# Fitting a nanobody to a phage tail assembly protein

The target is a phage tail assembly protein from Corynebacterium: MATFTLDSLREVVDKKYAPTVIEDGDTRYELPNILRLEKKKRDKIFDLIASIEGAIEDGDGEDFDAQLSIFSEIIETAEKNGNGKALVNNLDDPAMLLEVATSWMEASELGEAEL

The binder is a nanobody, which starts as: EVQLQASGGGFVQPGGSLRLSCAASGYTVLFLYMGWFRQAPGKEREFVSAIRTSGVVTTYYADSVKGRFTISRDNSKNTVYLQMNSLRAEDTATYYCAPRLPLSRGSRGGFSKYWGQGTQVTVSS

The site is mostly helical, with a hydrophobic patch (target Ile52, Ile56, Phe64, Phe71 and Met105) and nearby acids (target Glu53, Glu99, Glu106 and Glu109). All three binder loops, CDR1, CDR2 and CDR3, reach it. Numbering is sequential along each chain and follows no antibody scheme.

Every structure and every effect on binding here comes from computation, not experiment. Each design mutates the current lead, the best binder up to that point.

## Leu30 to Phe, Arg100 to Leu, Gly106 to Asn

With these mutations in the binder, would the complex be more or less stable? More stable, the prediction says. In CDR1, Leu30 touches only target Ile56, whereas Phe also reaches Ile52, Ala55, Gln67, Ile70 and Phe71. CDR3 gives up Arg100's salt bridge to target Glu109 and Gly106's backbone hydrogen bond to target Glu53. The ring's extra packing plausibly outweighs those losses, though the mutations are not tested separately. All three carry forward.

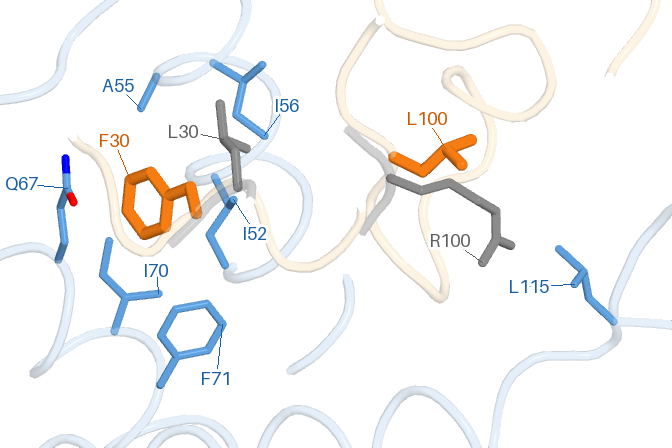
Leu30 to Phe and Arg100 to Leu with target Ile52, Ile56 and Phe71; old side chains are gray, new ones orange and target residues blue. Each close-up shows one of several predicted models, with close polar atoms joined by dashes; the discussion ignores those that don't recur across predictions.

## Phe30 to Leu, Thr58 to Ala, Leu103 to Val

Would this design be preferred over the current lead? No, the lead is predicted to bind far better, and the variant has no reliable placement. In the lead, CDR3's Leu103 nestles among target Ile34, Ile49 and Met105, while CDR2's Thr58 only grazes target Glu106. Shrinking both Phe30 and Leu103 probably leaves two hydrophobic hollows underfilled.

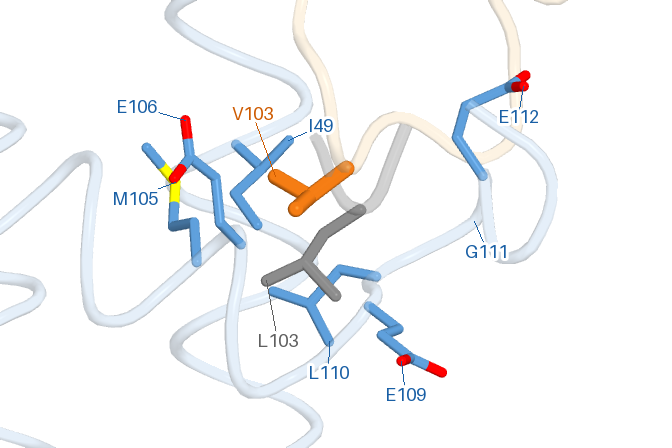
Leu103 to Val near target Ile49, Met105 and Glu109.

## Pro102 to Thr, Leu103 to Trp, Ser104 to Val

Are these mutations likely to make the binder stickier? No, it is predicted to be far less sticky, with no dependable pose. Along this CDR3 stretch, Thr lacks the rigidity of the proline resting on target Met105, Trp may overfill Leu103's hollow, and Val cannot make Ser104's hydrogen bond to target Glu53.

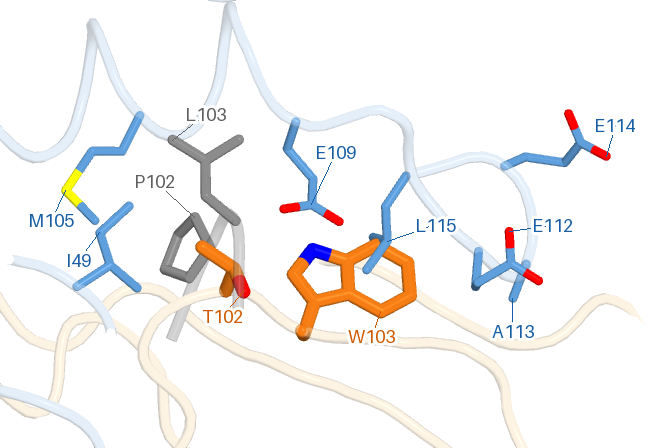
Leu103 to Trp and Pro102 to Thr, overlaid on the lead's pose near target Ile49, Met105 and Glu109.

## Phe30 to His, Arg52 to Leu

Could this pair weaken the interaction? Yes, the modelled weakening is severe, and the placement becomes uncertain. His brings polarity to a greasy patch. Leu in CDR2 cannot replace Arg52's salt bridges to target Glu99 and Glu106 or its hydrogen bond to Ser103. Either change could be costly.

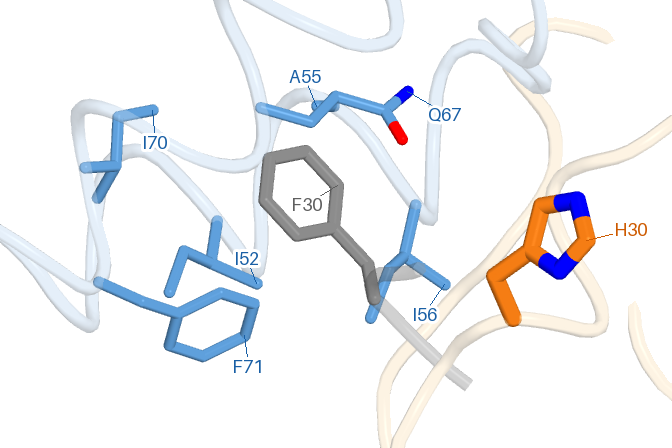
Phe30 to His, overlaid on the lead's pose among target Ile52, Ile56 and Phe71.

## Thr28 to Gly, Phe30 to Trp, Arg108 to Lys

Does this design gain or lose affinity? It loses predicted affinity. Trp reaches the same target residues as Phe, but Gly drops Thr28's hydrogen bond to target Gln67, and binder Tyr27, Phe31 and Leu32 lose packing. A bulkier ring or looser backbone may unsettle CDR1. Neither residue at CDR3 position 108 makes lasting contact.

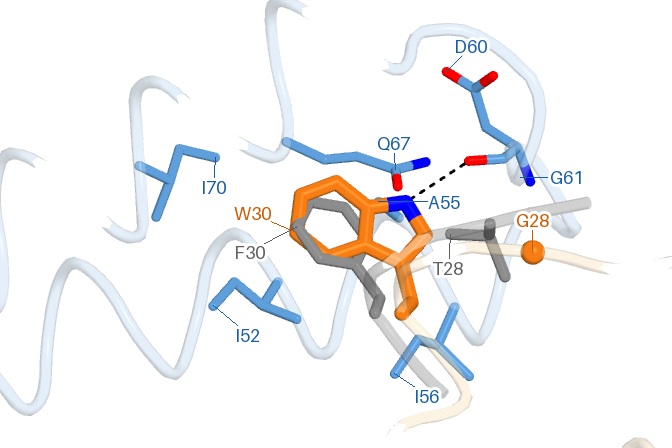
Phe30 to Trp and Thr28 to Gly near target Ile56, Gly61 and Gln67.

## Phe111 to Met, Lys113 to Trp

Would these CDR3 mutations leave the complex more or less stable? Far less stable by prediction, and no trustworthy pose emerges. Phe111 lies across target Glu53, Ile56 and Glu57, with Lys113 also against Glu57. Losing a flat ring and a positive charge may both hurt on this acidic edge.

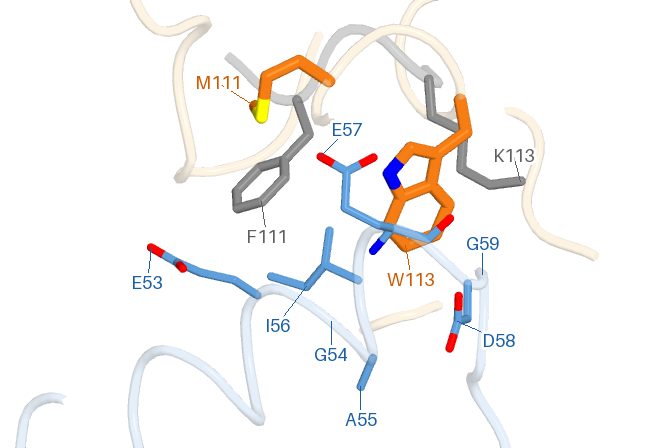
Phe111 to Met and Lys113 to Trp, overlaid on the lead's pose near target Glu53, Ile56 and Glu57.

## Val29 to Leu, Tyr33 to Lys

Would this CDR1 variant be preferred for engaging the target? Yes, it is predicted to bind better. Lys turns Tyr33's hydrogen bond with target Glu106 into a salt bridge, and binder Tyr60 and Pro102 gain contact with that acid. Leu29 holds target Phe64, Gln67 and Leu68 but gives up Phe71 and Leu98. Charge pairing is thus the likelier explanation, though unproven. Both mutations join the current lead.

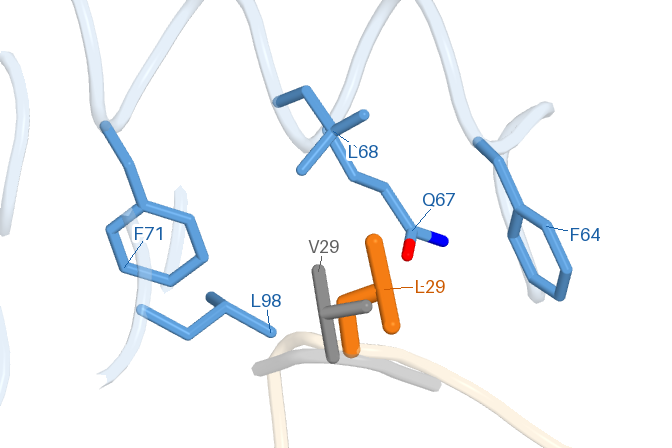
Val29 to Leu beside target Phe64, Gln67 and Leu68.

## Phe30 to His, Arg52 to Lys, Phe111 to Leu

Is this combination likely to be stickier? No, far less sticky in the model. The binder shifts, His30 finds no stable partner, and Leu111 misses target Glu57. Lys52 pairs with target Glu106 but loses Glu99, Thr102 and Ser103, suggesting that arginine's broad tip offers more than charge.

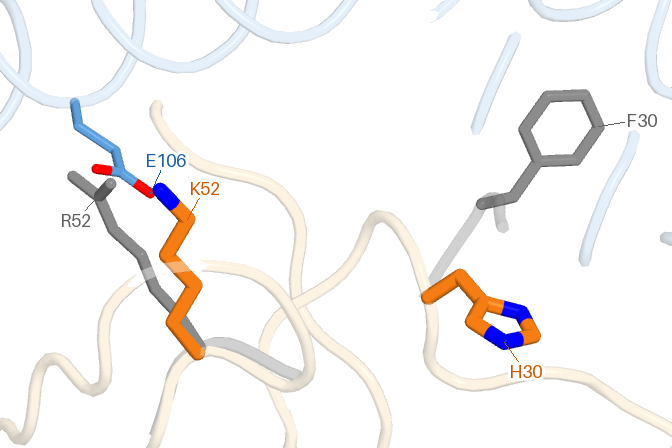
Phe30 to His and Arg52 to Lys with target Glu106, the old binder overlaid on the new pose.

## Leu29 to Phe, Leu101 to Met, Phe111 to Ile

Could these hydrophobic swaps weaken the interaction? Yes, they are predicted to weaken it greatly. In CDR3, Met101 trades target Met105 for Ile49, Glu53 and Phe71, while Ile111 loses Glu53. The binder shifts, Phe29 makes no lasting contact, and the binder's N-terminus leaves target Gly59. The new packing apparently cannot make up for these losses.

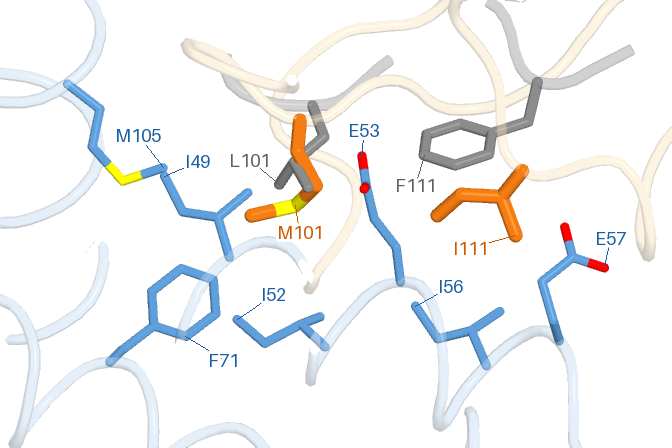
Leu101 to Met and Phe111 to Ile near target Ile52, Ile56 and Phe71.

## Lys33 to Glu, Pro99 to Val, Arg105 to Asp

Is affinity gained or lost here? Predicted affinity falls sharply, with no credible pose. Lys33 pairs with target Glu106, and Arg105's backbone bonds to target Glu53, so both charge reversals probably invite repulsion. Pro99 only brushes target Ile56 but may help shape CDR3.

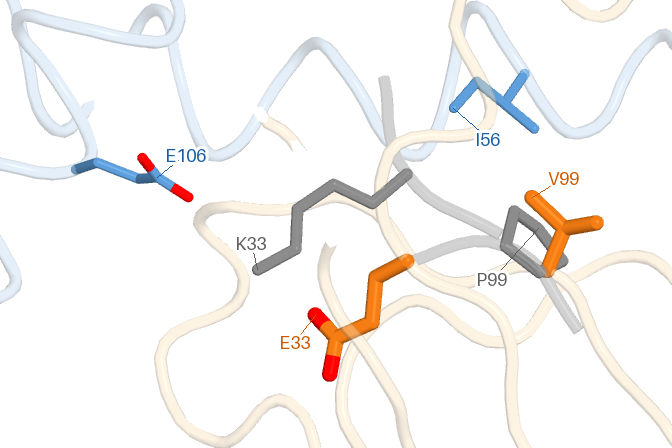
Lys33 to Glu and Pro99 to Val near target Ile56 and Glu106.

## Phe30 to Leu, Lys33 to Tyr, Leu100 to Arg

Would restoring these starting residues make the complex more or less stable? Far less stable, as computed. Arg100 regains its salt bridge to target Glu109, but Tyr33 cannot form one with Glu106, and Leu30 reaches only target Ile52 and Ile56. This supports the combined value of Phe30, Lys33 and Leu100 without separating them.

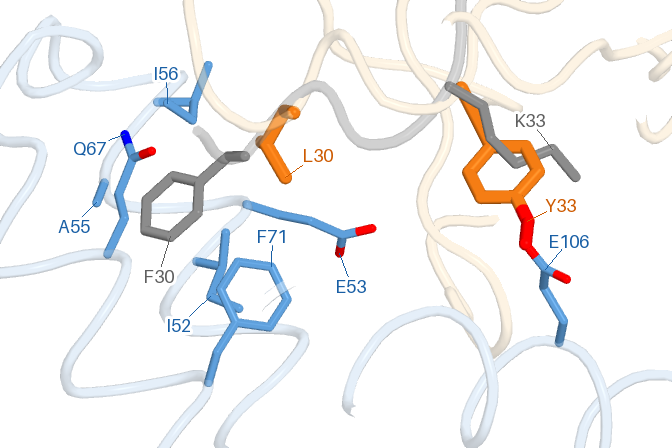
Phe30 to Leu and Lys33 to Tyr near target Ile52, Ile56 and Glu106.

## Phe30 to Leu, Pro102 to Leu, Lys113 to Gly

Would this design be chosen over the current lead? No, the prediction strongly favors the lead and cannot place the variant with confidence. The mutations remove Phe30's ring, the proline against target Met105 and Glu106, and the lysine against target Glu57. Lost packing and a floppier CDR3 are both plausible causes.

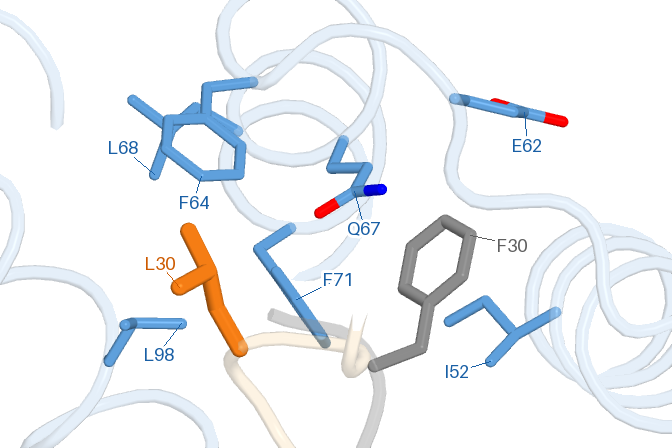
Phe30 to Leu, overlaid on the lead's pose near target Ile52, Gln67 and Phe71.

## Leu29 to Met, Pro102 to Leu, Phe111 to Tyr

Should we expect a stickier binder from these changes? No, the model gives a far less sticky one, without a reliable pose. Met is more flexible than the leucine against target Phe64 and Leu68, Tyr adds a hydroxyl near target Ile56, and Leu102 frees the backbone. The contacts cannot tell us which matters most.

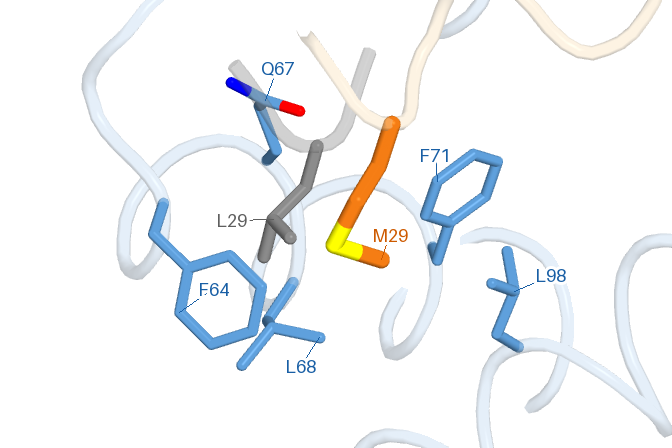
Leu29 to Met beside target Phe64, Gln67 and Leu68.

## Lys33 to Ser, Leu101 to Phe, Ser104 to Asp

Could this trio weaken binding? Yes, a large loss is predicted, and the pose is unresolved. Ser33 cannot form the salt bridge to target Glu106, Asp104 would face target Glu53 with like charge, and Phe101 may crowd target Ile52 and Met105.

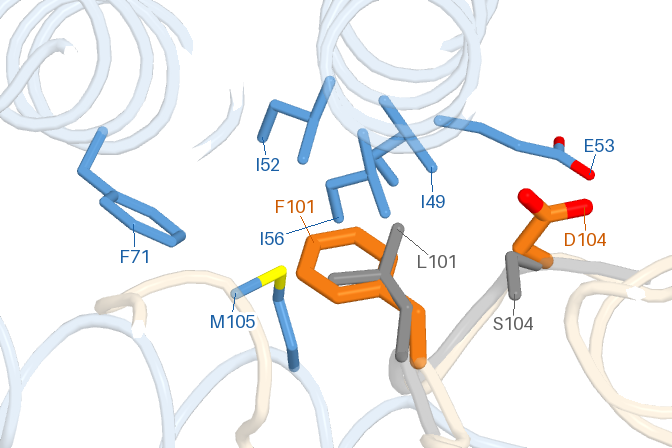
Leu101 to Phe and Ser104 to Asp near target Ile52, Glu53 and Met105.

## Leu101 to Tyr, Lys113 to Arg

Does this pair gain or lose affinity against the lead? It loses a great deal of predicted affinity. Tyr101 leaves target Met105 but gains Ile56, Phe71 and a hydrogen bond to Gln67, while Arg113 touches target Glu57 and Gly59. The binder's N-terminus loses target Gly59, and Tyr27 loses target Phe64. This mixed exchange does not readily explain so large a drop.

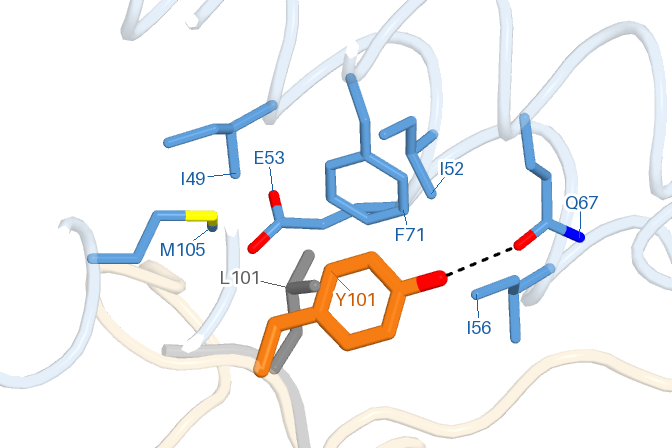
Leu101 to Tyr near target Ile52, Gln67 and Phe71.

## Gly55 to His, Tyr114 to Leu

With these two in place, would the complex be more or less stable? Less stable, according to the model. CDR2 position 55 only skims target Glu99 either way. In CDR3, Tyr114 both rests on target Ile56 and hydrogen-bonds to its backbone, whereas Leu touches Glu57 instead. Losing that double hold may explain why the binder shifts.

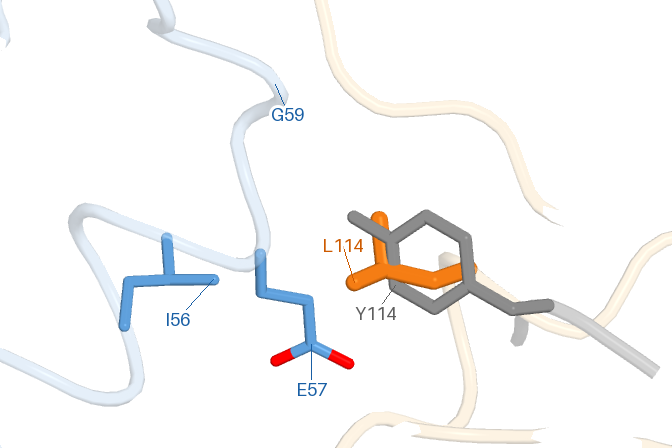
Tyr114 to Leu near target Ile56, Glu57 and Gly59.

## Tyr27 to Phe, Leu29 to Val, Pro102 to Phe

Would this variant be preferred over the lead? No, the lead is expected to bind far better. Phe102 adds contacts with target Thr102 and Glu109, but binder positions 27 and 29 both leave target Phe64, and Val29 touches only Leu98. Val packs broadly here in an earlier lead, so the new ring in CDR3 may be prying CDR1 away.

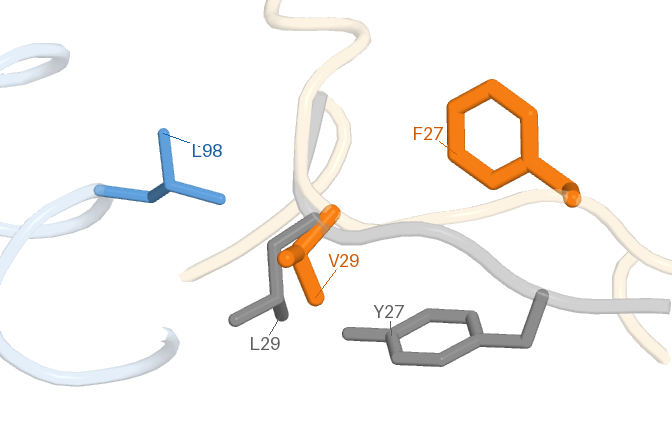
Leu29 to Val and Tyr27 to Phe with target Leu98, the old binder overlaid on the new pose.

## Gly55 to Asp, Lys113 to Trp, Tyr114 to Glu

Are these mutations likely to make the binder stickier? No, it is modelled as far less sticky, with no convincing placement. They put an acid near target Glu99, remove the positive charge beside target Glu57, and replace the ring on target Ile56 with another acid. Repulsion and lost packing probably compound.

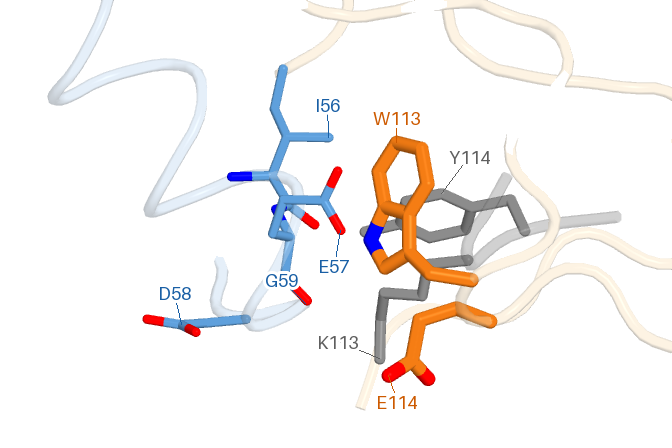
Lys113 to Trp and Tyr114 to Glu, overlaid on the lead's pose near target Ile56, Glu57 and Asp58.

## What the predictions favor

The best design carries Val29 to Leu, Leu30 to Phe, Tyr33 to Lys, Arg100 to Leu and Gly106 to Asn. It has a confidently modelled interface and is predicted to bind far better than the start.

Its sequence is: EVQLQASGGGFVQPGGSLRLSCAASGYTLFFLKMGWFRQAPGKEREFVSAIRTSGVVTTYYADSVKGRFTISRDNSKNTVYLQMNSLRAEDTATYYCAPLLPLSRNSRGGFSKYWGQGTQVTVSS

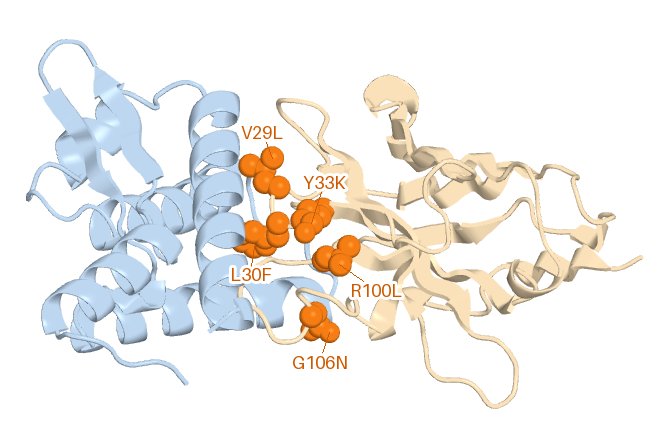
The whole final complex, with the target pale blue, the binder pale orange and the side chains that differ from the start as orange spheres.

Because the mutations come in groups, single-position preferences are inferences. On the hydrophobic patch, the predictions favor binder Phe30 among target Ile52, Ile56 and Phe71, with a medium aliphatic residue at 29 against target Phe64. CDR3 does best with Leu101, a rigid Pro102 and Leu103 around target Met105, and with the rings of Phe111 and Tyr114 over target Ile56.

For the target's acids, they favor binder Lys33 at Glu106, Arg52 spanning Glu99 and Glu106, a small Ser104 beside Glu53, and Lys113 at Glu57. Not every salt bridge is needed, since the best design does without Arg100's.

They argue against adding acids to this face of the binder, putting a smaller or polar residue at 30, enlarging 101 to 103, and gaining local contacts at the expense of CDR1's fit.